# Designing a minibinder for a 4'-phosphopantetheinyl transferase

The target is a 4'-phosphopantetheinyl transferase from Actinocatenispora.

Target sequence: MADVEVWVADAVVLAGQAEPLLSTAETERSARYVSVEARRLFVLSRALQRLLGSAYLGVPAERVEIGRSCRLCSDGGDHGKPYLRGAPGLDYSVSHAGRLVLLAWSSACRVGADIEWLDRRLDPGLLGARTLAAAEQADLDALPATERSAQFLRLWTRKEAAVKLAGHGLTVPLASVQVDGPTARLAVPPPGWPTEPLTLTTLPVPDGYTAALATTAAPRVTRREITDLTAGAGTAPVRREPTAASPHPHVAVEPAEATRPDAS

Starting binder: MSKLEKAAKLIKDFLFNPNIPITKESLEKLREEIIKEAGKEGLNIPEKFLDYIIFLMRFFLKNPDIDVSEEAEKEIIKIFKKFFGL

All structures and outcomes here are computed predictions, not laboratory measurements.

## The binder's first and third helices

Q: How would you describe the impact of I54L on predicted binding?

A: Negligible, so the starting design remains the parent, the best design so far. In binder helix 3, Ile54 rests against target Leu127 and Arg130. Leucine keeps Arg130 and trades Leu127 for Thr131 and Trp156, apparently an even exchange between similar hydrophobic side chains.

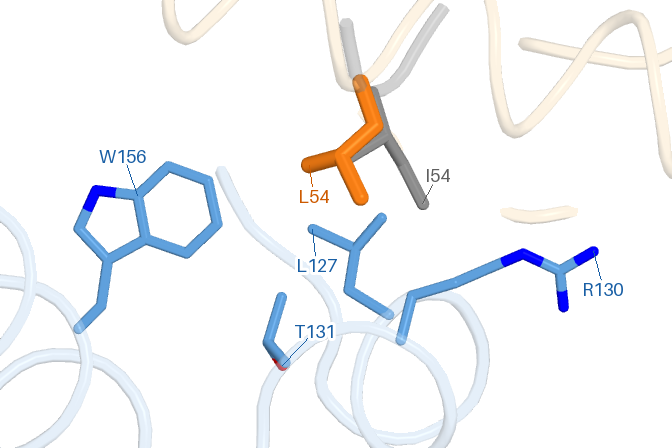
I54L beside target Leu127, Arg130, Thr131 and Trp156, with the old side chain gray, the new orange and target residues blue. Here and below, any dashes link polar atoms that lie close in one sampled model; the text follows the consensus of the predictions, so the two can differ.

Q: In which direction does L15E push predicted binding?

A: Sharply downward, leaving no reliable pose. Leu15, in helix 1, only grazes target Arg120, so contacts explain little. A charge here may disturb the binder's own fold.

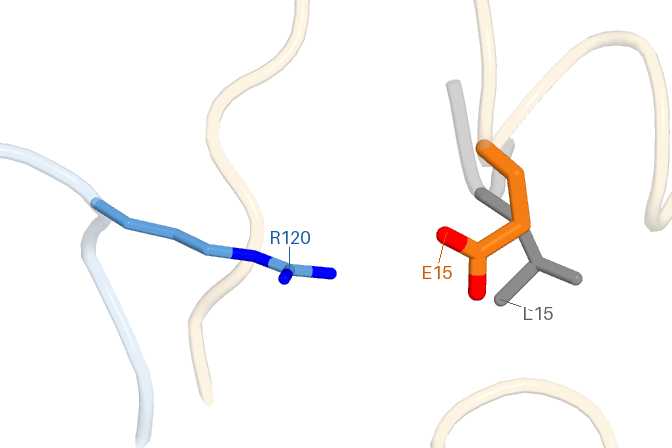
L15E laid onto the parent's pose, near target Arg120.

Q: Is predicted binding enhanced by L15F/R58V/L61M/E75Q?

A: No, it is greatly diminished, and the placement becomes uncertain. The parent's Arg58 lies against target Trp156, Leu170 and Leu174, forms a salt bridge with Glu160, and hydrogen-bonds to the backbone of Gly169, Leu170 and Val172. Valine lacks that reach and charge, making it a likely culprit, though the four changes cannot be separated.

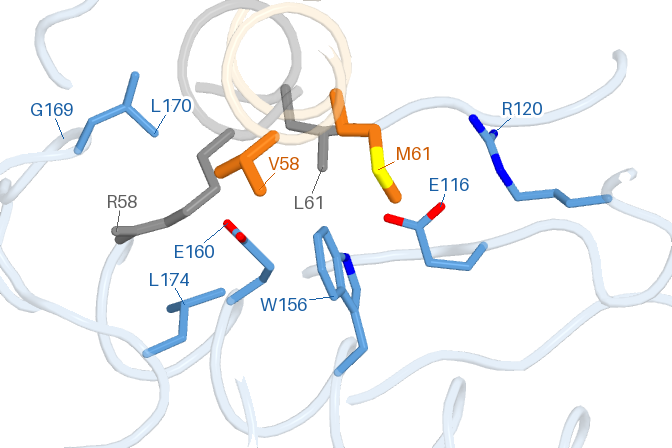
R58V and L61M near target Trp156, Glu160 and Leu170.

Q: How does L61D alter the modelled interaction?

A: It is enhanced, and this variant becomes the parent. Leu61 leans on target Trp156, whereas aspartate sits near the acidic Asp114, Glu116 and Glu160. Like charges should repel, so these contacts do not explain the gain. Binder Ile54 also picks up target Thr131.

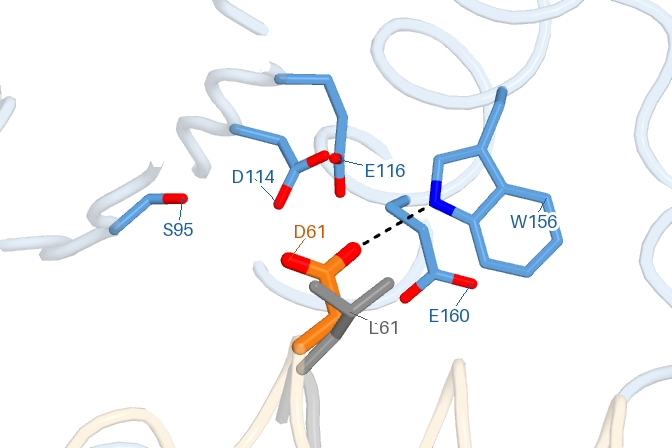
L61D among target Asp114, Glu116, Trp156 and Glu160.

## Helix 3 and the binder's loops

Q: Is F55G/D65F predicted to bind more strongly or weakly than the parent?

A: Neither, and the parent stays. Glycine gives up most of Phe55's contact with target Leu170. In the loop after helix 3, Phe65 loses aspartate's salt bridges to target Arg46 and Arg68, but lies against Phe42 and Arg68 and keeps backbone hydrogen bonds to Arg29 and Tyr33. Packing may compensate for the lost charge.

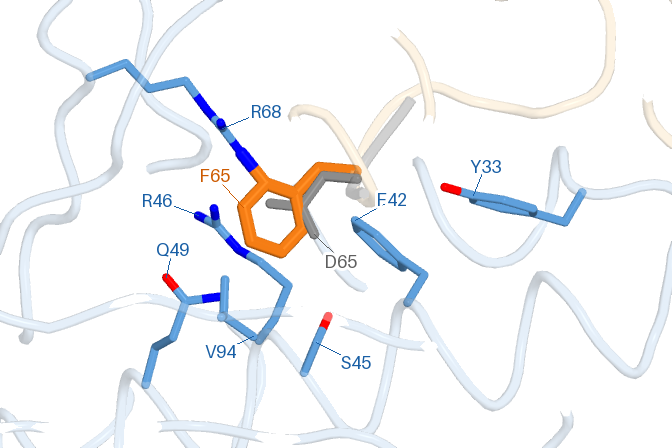
D65F near target Tyr33, Phe42, Arg46 and Arg68.

Q: What impact does N17K/I54G/M57F/K62L have on predicted binding?

A: A strongly negative one. Binder position 17 stays clear of the target, while Phe57 and Leu62 add contacts. Gly54, however, loses target Arg130 and Thr131 and only brushes Leu127, and binder Pro21 and Ile22 each lose a contact. Stripping side chain 54 plausibly hurts, and glycine can destabilize helices, but no change is isolated.

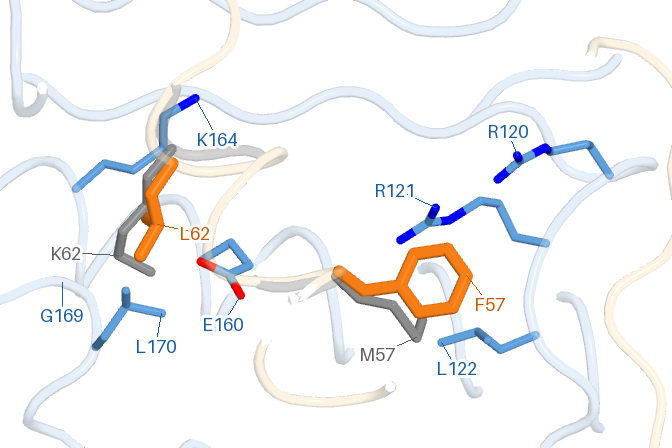
K62L and M57F near target Leu122, Lys164, Gly169 and Leu170.

Q: Which way does F55L/K62L move predicted binding?

A: Upward, and both changes carry forward. Leu55 retains phenylalanine's contact with target Leu170. At the end of helix 3, Lys62 only skims target Lys164, Gly169 and Leu170, whereas leucine settles against them. Removing a positive charge beside Lys164 may help, although the credit belongs to the pair.

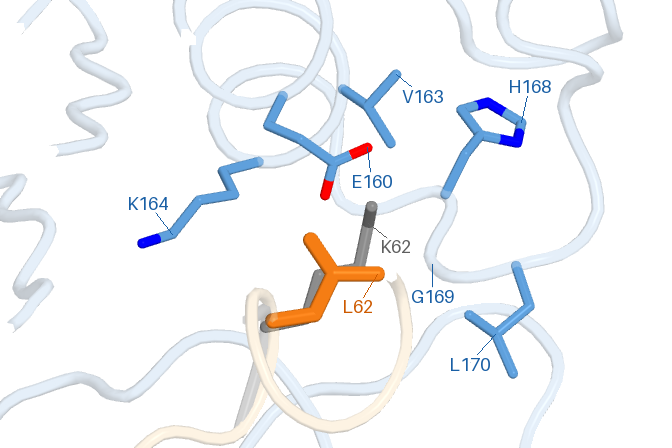
K62L beside target Lys164, Gly169 and Leu170.

Q: Does N19H/M57Q/F59T/E75H enhance predicted binding?

A: No, it falls steeply. His19 loses a faint contact with target Arg121, while Gln57 keeps Trp156 and adds a hydrogen bond to Arg120. Binder Phe59 and Glu75 both touch target His79, and neither replacement does. That loss may matter, as may making two hydrophobic helix positions polar.

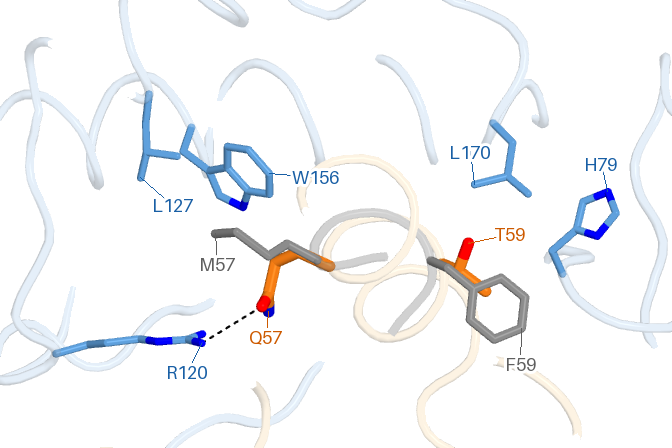
M57Q and F59T near target His79, Arg120, Trp156 and Leu170.

Q: How does E47Y/L55I/D65P/E71T change the modelled interaction?

A: It is diminished. Position 47 remains marginal, and Ile55 loosens against target Leu170. Pro65 exchanges aspartate's salt bridges and backbone hydrogen bonds for contact with target Leu41 and His96, and Thr71 loses the salt bridge to Arg29. Since Phe65 is tolerated alongside F55G, the lost backbone bonds are more suspect than the lost charge at 65.

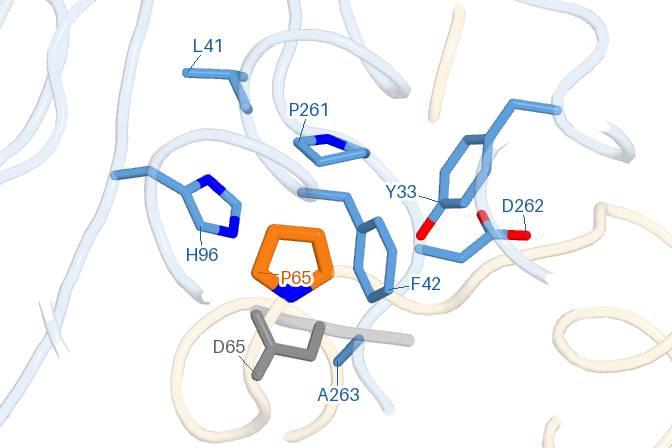
D65P near target Tyr33, Leu41, Phe42 and His96.

Q: Is I54D/L55F/M57A/R58S a stronger or weaker predicted binder than the parent?

A: Far weaker, with no dependable pose. Phe55 restores a previously tolerated residue. The other changes put a charge against target Leu127, shorten the side chain meeting Trp156, and remove Arg58's network. Any of these could contribute.

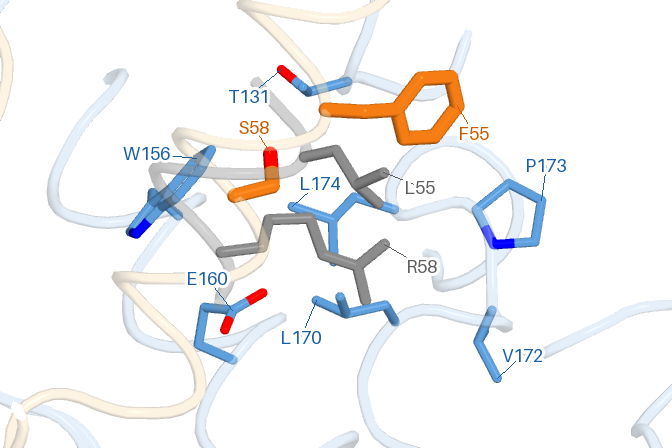
R58S and L55F laid onto the parent's pose, near target Trp156, Glu160 and Leu170.

## The ends of helix 3 and their neighbors

Q: How would you describe the predicted impact of L55A/L62I?

A: Negligible, so neither is kept. Ala55 scarcely reaches target Leu170, and Ile62 retains Gly169 but loses Lys164 and Leu170. New contacts from binder Pro64 and Asp65 may offset this. Again, position 55 seems not to need bulk.

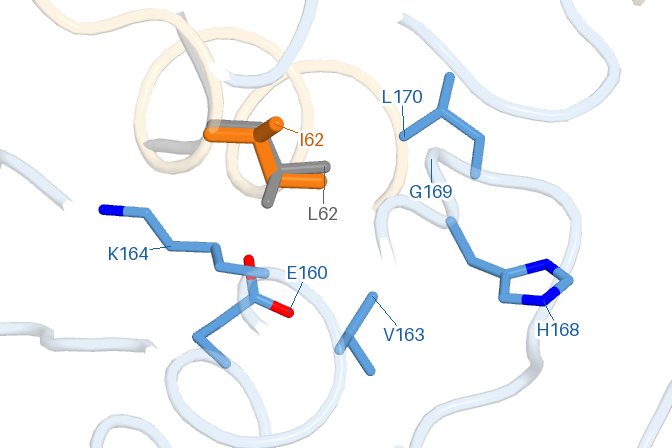
L62I near target Lys164, Gly169 and Leu170.

Q: In which direction does D51E push predicted binding?

A: Nowhere, and Asp51 stays. Early in helix 3, either acid forms a salt bridge with target Arg130. The longer glutamate also lies against that arginine, without evident benefit.

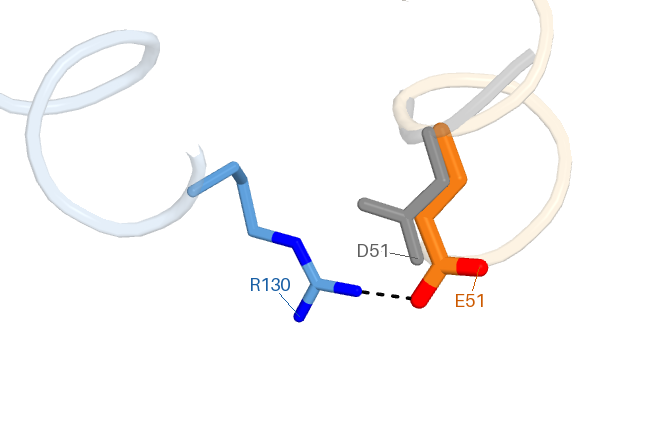
D51E beside target Arg130.

Q: Is predicted binding enhanced by P18Q/P21H/L62F/P64S?

A: No, diminished. Gln18, His21 and Ser64 preserve contacts with target Trp117, Arg121 and His96, respectively, and Phe62 trades Leu170 for Gly80 and Lys81. Binder Ile22 and Asp67 each lose a contact, but the contacts offer no clear explanation. Replacing three prolines may leave the loops too flexible.

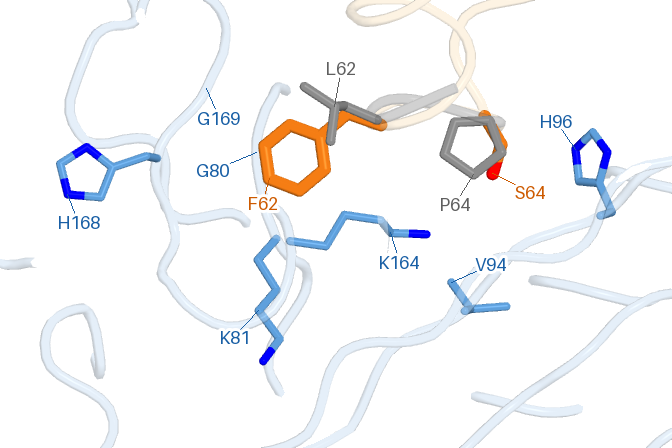
L62F and P64S near target Gly80, Lys81, His96 and Lys164.

Q: How does D51N/E71Q alter the modelled interaction?

A: It is essentially unaltered, and the parent stands. Asn51 replaces the salt bridge to target Arg130 with a hydrogen bond, while Gln71, in helix 4, largely lets go of Arg29. Binder Glu47 now pairs with Arg130, perhaps compensating.

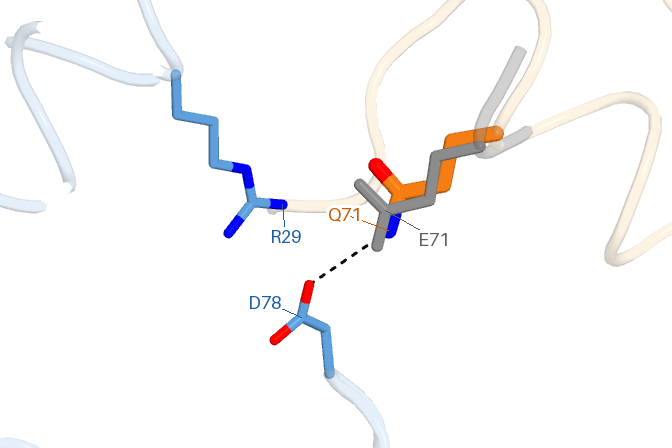
E71Q near target Arg29 and Asp78.

## The loop leading into helix 4

Q: Is D13E/L55Q/D67Y/V68G predicted to bind more strongly or weakly than the parent?

A: More strongly, and it becomes the parent. Position 13 stays off the interface, and Gln55 keeps target Leu170. Tyr67 retains target Ala38 and swaps Tyr33 for His96. Gly68 trades valine's packing on target Arg32 and Tyr33 for a backbone-to-backbone hydrogen bond with Val34. Binder Ser69 now meets Tyr33, and Glu70 bonds to Arg32's backbone. This rearranged loop may account for the gain.

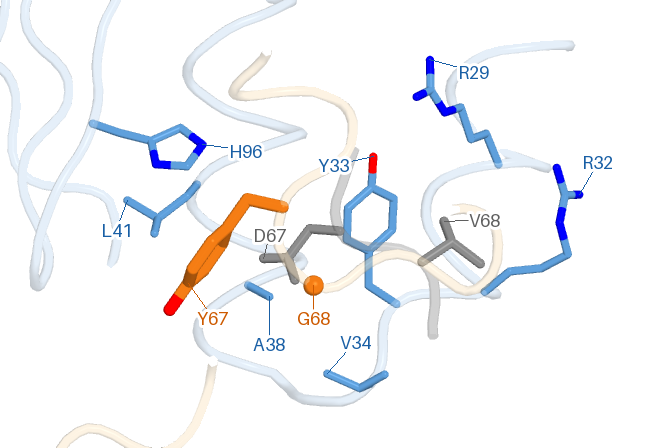
D67Y and V68G near target Arg32, Tyr33, Val34, Ala38 and His96.

Q: What impact does G68V have on predicted binding?

A: A severely negative one, with no trustworthy pose. Valine is accommodated in the earlier parents, so context matters. The rearranged loop probably needs glycine's small size or backbone freedom to pair with target Val34.

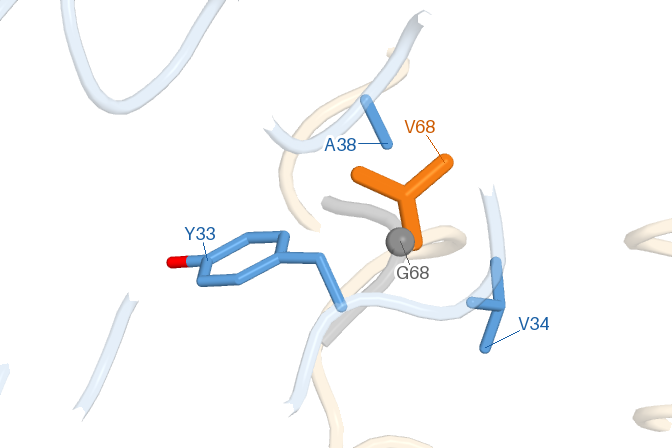
G68V laid onto the parent's pose, near target Tyr33, Val34 and Ala38.

Q: Which way does Y67Q/E70M move predicted binding?

A: It stays put, and so does the parent. Gln67 keeps target His96 but loses Ala38. Met70 still lies against target Arg32, without the backbone hydrogen bond. Neither the aromatic ring nor that bond appears essential.

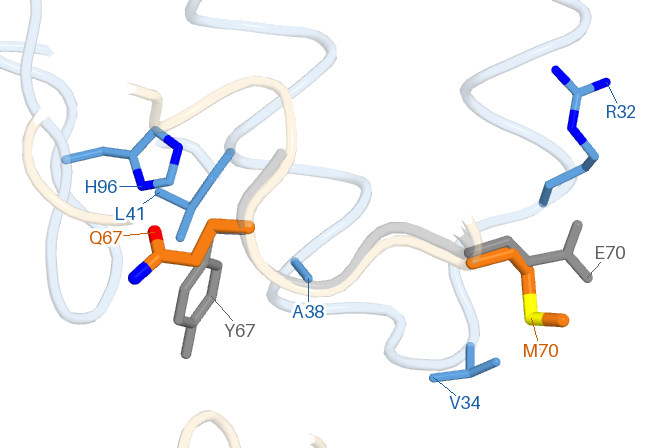
Y67Q and E70M near target Arg32, Ala38 and His96.

## The whole interface

The best design comes from the D13E/L55Q/D67Y/V68G trial. It differs from the start by D13E/F55Q/L61D/K62L/D67Y/V68G and is predicted to bind far better, in a confidently modelled pose.

Final binder: MSKLEKAAKLIKEFLFNPNIPITKESLEKLREEIIKEAGKEGLNIPEKFLDYIIQLMRFFDLNPDIYGSEEAEKEIIKIFKKFFGL

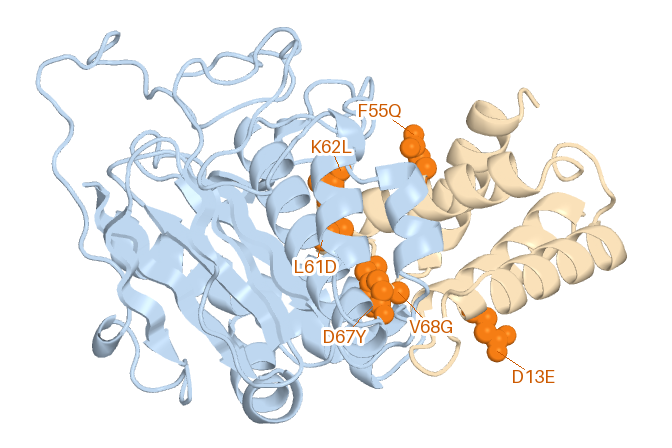
The final complex, with the target pale blue, the binder pale orange and side chains that differ from the start as orange spheres.

The predictions favor an interface centered on binder helix 3. Arg58 reaches target Glu160 and nearby backbone, with hydrophobic residues at 54, 57 and 59 meeting target Leu127, Trp156 and Leu170, though the evidence for needing them comes from combined changes. Aspartate is favored over leucine at 61 despite its acidic neighbors, and leucine or isoleucine suits 62. Position 55 is permissive, and 51 accepts an acid or amide facing target Arg130.

On the flanks, the predictions favor backbone hydrogen bonds: from binder Ile22 to target Arg121 and Asp123, from Asp65 to Arg29 and Tyr33, and from Gly68 to Val34. They argue against glutamate at 15 and valine at 68 in the rearranged loop. More tentatively, avoid shortening Arg58, putting glycine or aspartate at 54, introducing proline at 65, or removing several loop prolines together.